Target, UPF0045 protein Mb1933 from Mycobacterium bovis: MSVLVAFSVTPLGVGEGVGEIVTEAIRVVRDSGLPNQTDAMFTVIEGDTWAEVMAVVQRAVEAVAARAPRVSAVIKVDWRPGVTDAMTQKVATVERYLLRPE

Starting antibody Fv, each chain numbered sequentially: VH: QVQLQESGPGLVKPSQTLSLTCSFSGFSLSTIFQSVGWIRQPSGKGLEWLAHIFYNDKKLYNPSLKSRLTISKDTSKNQVSLKITSVTAADTAVYFCAHIDSSIGARAYWGQGTLVTVSS VL: DIQMTQSTSSLSASVGDRVTITCRASQSIGGYLNWYQQKPGKAVKLLIYYTDKLQSGVPSRFSGSGSGTDYTLTISSLQQEDFATYFCQQDYTETRTFGQGTKLEIK

The predicted pose of the binder on its target:
């Protein structure tokens, strides 16, 4: 089973240092060992079980909450029974379109 | 109590493959946030990170050495292995393995190291 | 790769001295800077992670500071057991590069 989560975490009620606080969440994801990608809007992670993926999301949110009085999180889940390597498959699809002679 | 012990051949001839084993206790490389890395130190020089393996078999390699490195684990034996192909005198160093536990902050525990000399 | 520079390779000091060891990254590393202690015949020991957080069991005379590209390790009152080599290491990127080390010697 493949569980793909895209999420963003925003500290609220802090002055400066928002970027440094958000980097704590990205570090949690990186150090988990799960396949992951981060862009300007979202961090995406993939895992085999709901429990392991959501544990990373929870820990990432808590890392921000330790440094802010309020946290806002947006979490989107994409579940695909019987699919593995969903992040790799999505990238391979895009690369196939980009490499097409048009 | 986390403990790691490196073992290796001591002496390797140029062009051969260097094989190292890290045996550990006090943790299991089977849960999220658990990983083991290999670091080396040539005599009188700094530390160089070589490779890293996570509980789920995700592997990271030092890009300058990647073509020569293979890291693997045997979770049932509490062992992590590193192979370095086509060794030269530049691979003479003390080799360390280290446990990284990121489940509660960052914690790192290193082995004592094992000396490997590459000499004809 | 991010280069980590410890400009001082060797530093002499006496018991009781305040000692500062510096480390510079070739680009900003966002506070992802660790300090390690190495003594002959002993395992390498993590002292400080994420700039200023003390690893469990590390004496409070050790402290860290810095931001961006410039980081320091301070030993407030040097003890006999603190004579060792100290390494900084960035873990901002997956390659986790180390500085060359600073050897702290008895004066």
């Amino acid at each position: 089973m493949s569980v793909l989560v895209a999420f963003s975490v925003t500290p609220l009620g802090v002055g400066e240092g928002v970027g440094e606080i958000v980097t704590e969440a990205i570090r949690v994801v990186r150090d988990s060992g799960l396949p992951n990608q981060t862009d300007a809007m979202f961090t995406v992670i993939e895992g085999d079980t709901w429990a392991e993926v959501m544990a990373v999301v929870q820990r990432a949110v808590e890392a921000v909450a330790a440094r802010a009085p309020r946290v806002s999180a947006v979490i989107k889940v994409d579940w695909r029974p019987g699919v593995t390597d969903a992040m790799t498959q999505k990238v391979a699809t895009v690369e196939r379109y980009l490499l097409r002679p048009e | 109590q986390v403990q790691l012990q490196e073992s290796g051949p001591g002496l390797v001839k140029p062009s051969q493959t260097l094989s190292l084993t890290c045996s550990f206790s006090g943790f299991s490389l089977s849960t999220i946030f658990q990983s083991v890395g290999w670091i080396r130190q040539p005599s009188g020089k700094g530390l160089e990170w070589l490779a890293h393996i996570f509980y789920n078999d995700k592997k990271l390699y030092n890009p300058s050495l990647k073509s020569r490195l293979t890291i693997s684990k045997d979770t049932s034996k509490n062992q992590v292995s590193l192979k370095i192909t086509s060794v030269t005198a530049a691979d003479t160093a003390v080799y360390f393995c280290a446990h990284i536990d990121s489940s509660i902050g960052a914690r790192a525990y290193w082995g004592q190291g094992t000396l490997v000399t590459v000499s004809s | 790769d991010i280069q980590m520079t410890q400009s001082t390779s060797s530093l002499s000091a006496s018991v009781g001295d305040r000692v500062t060891i510096t480390c510079r990254a070739s680009q900003s590393i966002g506070g992802y800077l660790n300090w390690y202690q190495q003594k002959p015949g002993k395992a390498v020991k993590l002292l400080i992670y994420y700039t200023d957080k003390l690893q469990s069991g590390v004496p409070s005379r050790f402290s860290g500071s810095g931001s961006g590209t410039d980081y320091t390790l301070t030993i407030s009152s040097l003890q006999q057991e603190d004579f060792a080599t100290y390494f900084c290491q960035q873990d901002y990127t997956e390659t986790r590069t180390f500085g060359q080390g600073t050897k702290l010697e008895i004066k």

All structures and binding outcomes here were predicted, and none was measured.

## Variant 1: heavy 32

Heavy I32→H was computed to be unfavorable, and the starting design remained the parent sequence. The edit replaced an aliphatic side chain in CDR-H1 with a more polar ring. Neither antibody could be placed reliably on the target, so there were no dependable contacts to explain the difference.

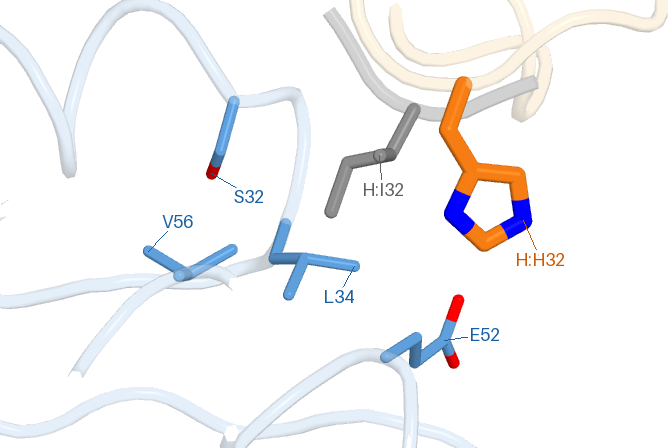
Heavy I32→H near target S32, L34, E52 and V56, with the old side chain in gray, the new one in orange and target residues in blue. Each close-up shows one of several predicted models, with close polar atoms joined by dashes; the description keeps to bonds found in a majority of the models.

## Variant 2: light 32 and 91

Together, light Y32→S and light D91→T were computed to be strongly favorable, and both entered the parent sequence. The antibody now had a well-defined position on the target. Light S32 in CDR-L1 grazed target T23 and R27, while the backbone of light T91 in CDR-L3 hydrogen-bonded to target R27. Trimming the tyrosine may have made room for this target helix, or removing the aspartate may have changed how CDR-L3 sat. Neither edit was tried alone, so the gain belonged to the pair.

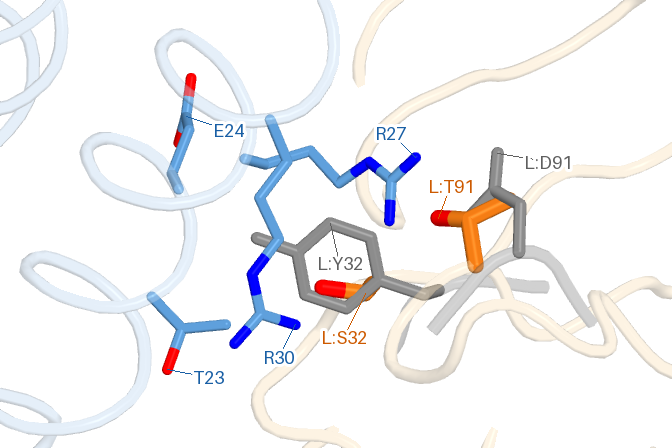
Light Y32→S and D91→T beside target T23, E24, R27 and R30.

## Variant 3: heavy 102 and 103

Heavy S102→Y with heavy S103→D was computed to be highly unfavorable, and the pair was dropped. In the parent sequence, both CDR-H3 serines hydrogen-bonded to target R59 through their backbones. After the edits, the arrangement of the complex was uncertain. An aspartate near an arginine might seem a good match, but backbone bonds depend on loop placement, which the added bulk or charge may have disturbed.

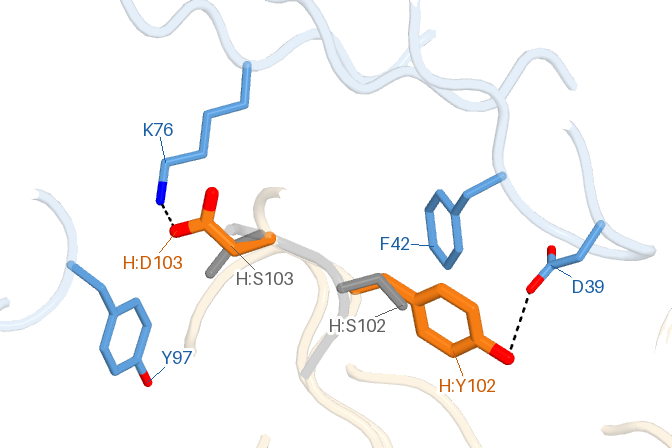
Heavy S102→Y and S103→D with target D39, F42, K76 and Y97, the parent antibody overlaid on the variant's pose.

## Variant 4: heavy 32

Heavy I32→V, computed to be slightly favorable, was carried forward. The isoleucine had rested against target S32, L34 and E52. Valine kept target L34 and E52 and met target V56 in place of S32. A shorter side chain that was still branched and nonpolar may have fitted a little better between the target's loop and helix.

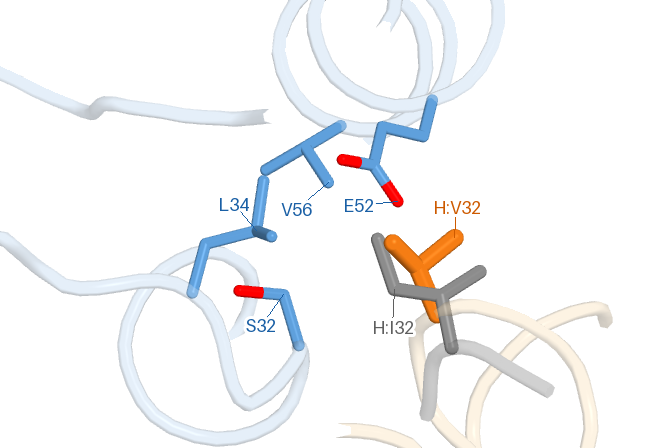
Heavy I32→V among target S32, L34, E52 and V56.

## Variant 5: heavy 31 and 33

The combination of heavy T31→K and heavy F33→L was computed to be strongly unfavorable, leaving the parent sequence unchanged. Heavy T31 had made no persistent contact with the target. Heavy F33, however, had nestled against target V28, D31, S32, V56 and R59, with a main-chain hydrogen bond to the backbone of target S32. The variant had no reliable binding mode. Leucine may have been unable to span the target's helices as the broad aromatic ring did, although the new lysine could also have contributed.

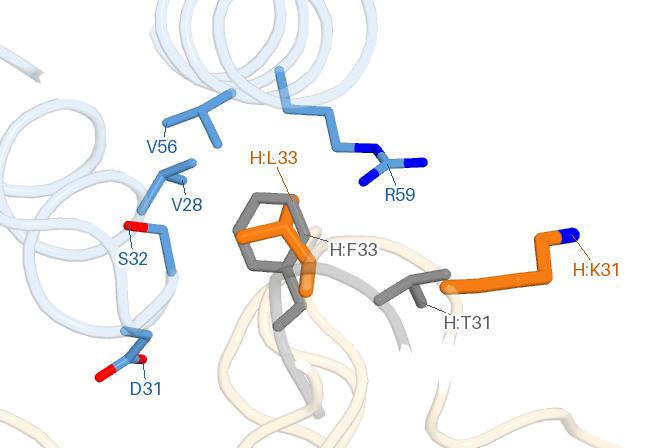
Heavy T31→K and F33→L with target V28, D31, S32, V56 and R59.

## Variant 6: light 32 and 92

Light S32→D plus light Y92→F was computed to be about neutral, and neither edit was kept. Where the serine had only brushed target R27, the aspartate formed salt bridges with target R27 and R30. Light Y92 had made glancing contact with target T23, R27 and R30, of which phenylalanine retained only R30.

The heavy chain shifted too. Heavy V32 gained contact with target S32 but lost target V56, and heavy S102 gained target D31. Heavy F33 lost target D31, and heavy F54 lost target S32. These rearrangements may have offset any benefit from the salt bridges.

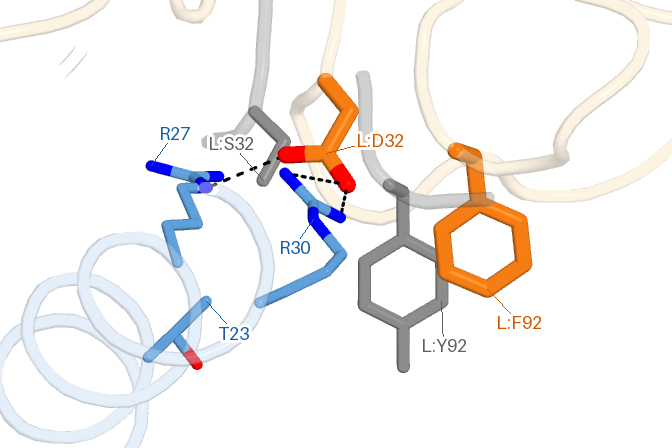
Light S32→D and Y92→F beside target T23, R27 and R30.

## Variant 7: heavy 54, 102 and 105

Made together, heavy F54→L, S102→Q and G105→N were computed to be very unfavorable and were set aside. Heavy F54 in CDR-H2 had covered target D31, S32 and G33, where a helix runs into a loop. The backbone of heavy S102 had bonded to target R59, which heavy G105 also lightly touched. No trustworthy placement remained after the edits. Loss of the flat ring or crowding in CDR-H3 could have been responsible, but the effects could not be separated.

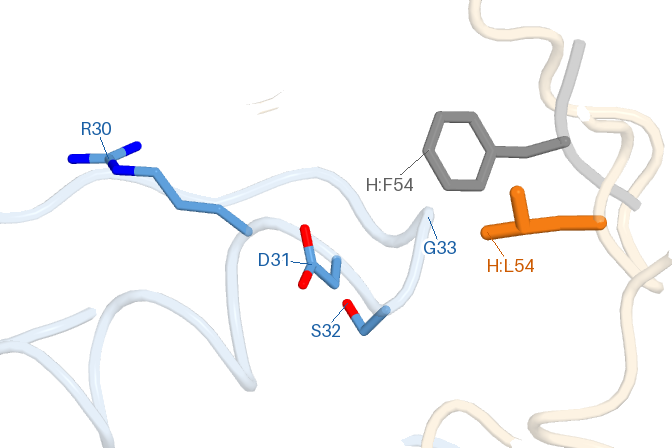
Heavy F54→L near target R30, D31, S32 and G33.

## Variant 8: heavy 107

On its own, heavy R107→M was computed to be strongly unfavorable, so the parent sequence stood. This CDR-H3 arginine had no lasting contact with the target, yet its replacement left the complex poorly defined. Direct contacts did not explain the result.

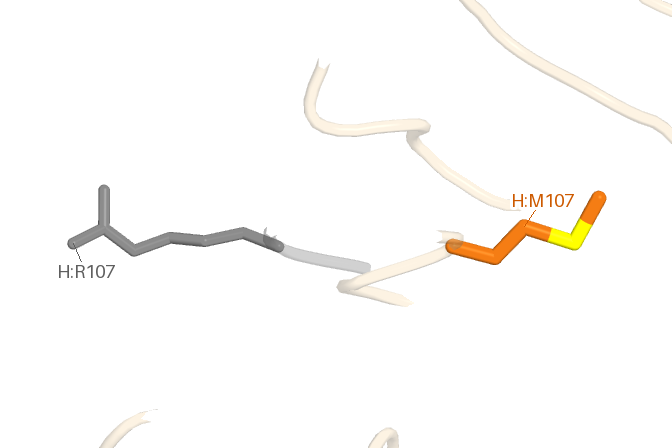
Heavy R107→M, with the parent antibody overlaid on the variant's pose and no target residue near enough to draw.

## Variant 9: heavy 102

The single edit heavy S102→G was computed to be highly unfavorable and was not adopted. The serine had hydrogen-bonded to target R59 through its backbone, whereas the glycine variant could not be positioned with confidence. Glycine can make the same kind of bond, so the cost may have come from greater loop flexibility in this particular parent sequence.

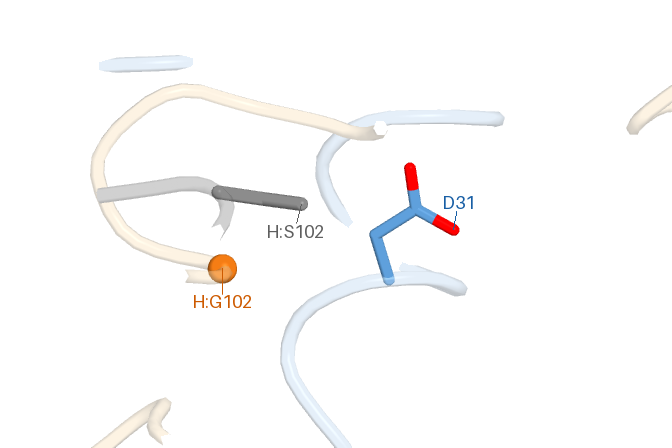
Heavy S102→G beside target D31.

## Variant 10: heavy 56

Heavy N56→D was computed to be very unfavorable, and the asparagine stayed. Its side chain had reached from CDR-H2 to hydrogen-bond with the backbone of target G33. With aspartate, the antibody's placement became unreliable. Aspartate has a similar shape but carries a negative charge and lacks the amide's hydrogen-bond donor, which plausibly made it a poor partner for this stretch of backbone.

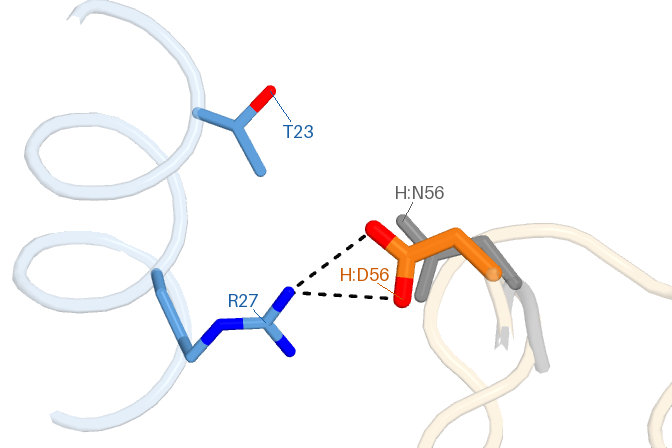
Heavy N56→D with target T23 and R27, the parent antibody overlaid on the variant's pose.

## Variant 11: heavy 33 and light 53

Pairing heavy F33→L with light K53→H was computed to be strongly unfavorable, and both edits were discarded. In the parent sequence, heavy F33 lay across the helices bearing target V28 and V56. Light K53 in CDR-L2 formed a salt bridge with target E24 while sitting near the like charge of target R67. The variant gave no dependable contacts. It lacked the phenyl ring, and histidine, being mostly uncharged, would be expected to pair less well with glutamate. Either loss could have mattered.

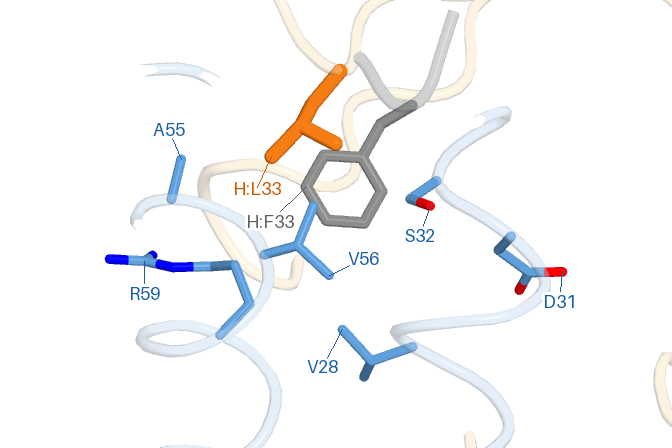
Heavy F33→L among target V28, D31, S32, A55, V56 and R59.

## Variant 12: heavy 107 and 108, light 30

Heavy R107→F, heavy A108→E and light G30→I were jointly computed to be highly unfavorable, and none was retained. Neither heavy residue had engaged the target consistently, and light G30 had only skimmed target T23. The edited antibody had no well-supported position. Isoleucine might have crowded the target helix, or the heavy edits might have reshaped the base of CDR-H3, but the contacts did not settle the cause.

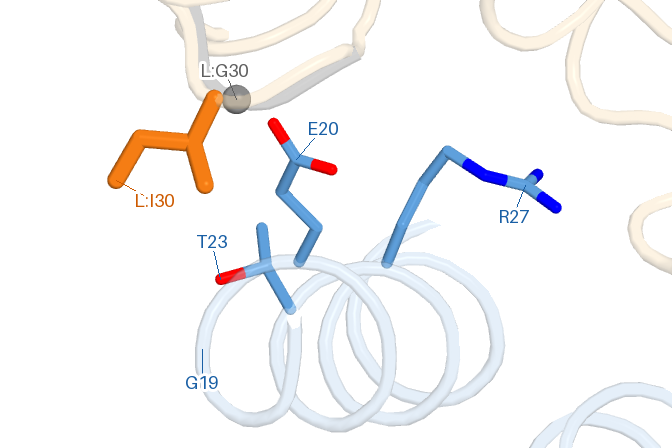
Light G30→I near target G19, E20, T23 and R27.

## Variant 13: heavy 102 and 107, light 53

In combination, heavy S102→G, heavy R107→M and light K53→R were computed to be strongly favorable, and all three joined the parent sequence. Light R53 preserved the salt bridge to target E24. It also remained close to target R67 and now lay against it, as flat arginine groups can despite their like charges.

Heavy G102 gave up the backbone bond to target R59 and grazed target V28 and D31, while heavy M107 made no sustained contact. Elsewhere, heavy S103 gained packing against target R59. Target R30 gained a hydrogen bond from the backbone of light T91 and a contact with light E94.

Each heavy edit had been strongly unfavorable alone, so their effects evidently depended on context. Light R53 may have compensated for them, or they may have suited each other within CDR-H3. No variant isolated light K53→R, so the credit went to the whole set.

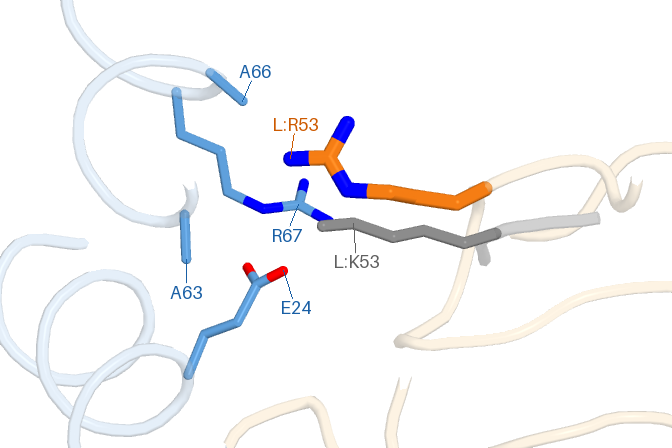
Light K53→R beside target E24, A63, A66 and R67.

## Variant 14: heavy 33

Heavy F33→H was computed to be very unfavorable and was rejected. Phenylalanine had contacted target V28, D31, S32, V56 and R59, whereas histidine left the binding mode unresolved. This edit stood alone, suggesting that an aromatic ring was not sufficient here. The smaller, more polar imidazole probably suited the target's valines poorly.

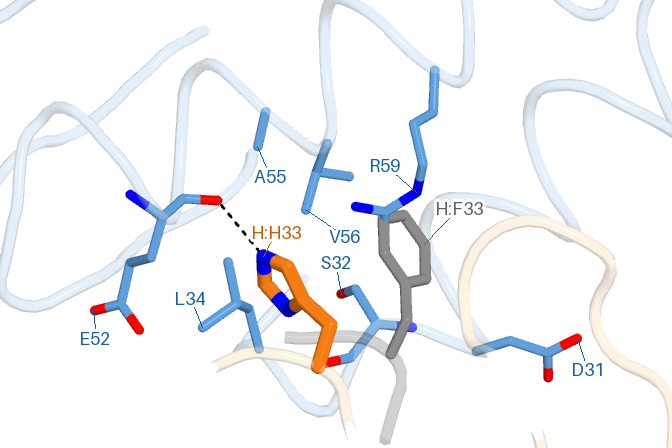
Heavy F33→H among target D31, S32, L34, E52, A55, V56 and R59.

## The resulting design and the target's preferences

Variant 13 was the best design overall, computed to be far more favorable than the start. It carried heavy I32→V, S102→G and R107→M, together with light Y32→S, K53→R and D91→T.

Final Fv sequence: VH: QVQLQESGPGLVKPSQTLSLTCSFSGFSLSTVFQSVGWIRQPSGKGLEWLAHIFYNDKKLYNPSLKSRLTISKDTSKNQVSLKITSVTAADTAVYFCAHIDGSIGAMAYWGQGTLVTVSS VL: DIQMTQSTSSLSASVGDRVTITCRASQSIGGSLNWYQQKPGKAVKLLIYYTDRLQSGVPSRFSGSGSGTDYTLTISSLQQEDFATYFCQQTYTETRTFGQGTKLEIK

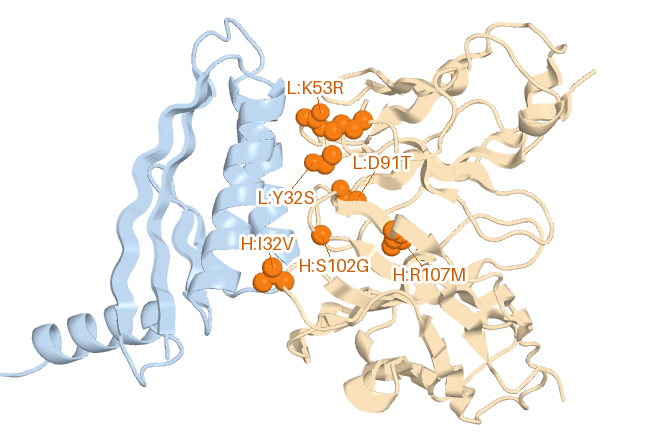
The whole final complex, with the target in pale blue, the antibody in pale orange and side chains that differ from the start as orange spheres.

The predictions favored a nonpolar anchor on the patch around target V28, L34 and V56, supplied by phenylalanine at heavy 33 and a compact aliphatic residue at heavy 32. Beside it, heavy F54 covered target D31 to G33, the neutral amide of heavy N56 bonded to the backbone of target G33, and heavy Y55 hydrogen-bonded to target E52. In CDR-H3, small residues at heavy 102 and 103 were preferred, with the backbone of heavy S103 engaging target R59.

The light chain met a more charged surface. The favored model placed a positive side chain at light 53 against target E24, the acidic light D52 against target R67, and the ring of light Y50 on target E24 and R27. Small, neutral residues at light 32 and 91 were favored as a pair. The CDR-L3 backbone bonded to target R30, and light R96 paired with target D31. Heavy Y55 and light Y50, D52 and R96 were never varied, so their roles rested on modelled contacts alone.

The predictions argued against histidine at heavy 32 or 33 and aspartate at heavy 56. Leucine at heavy 33 or 54 and larger residues at heavy 102, 103 or 105 were also disfavored, though only in combined edits. Extra salt bridges brought no net predicted gain in a variant where packing shifted elsewhere. Heavy G102 and M107 were favored only together and alongside light R53, so the predictions supported keeping those three as a unit.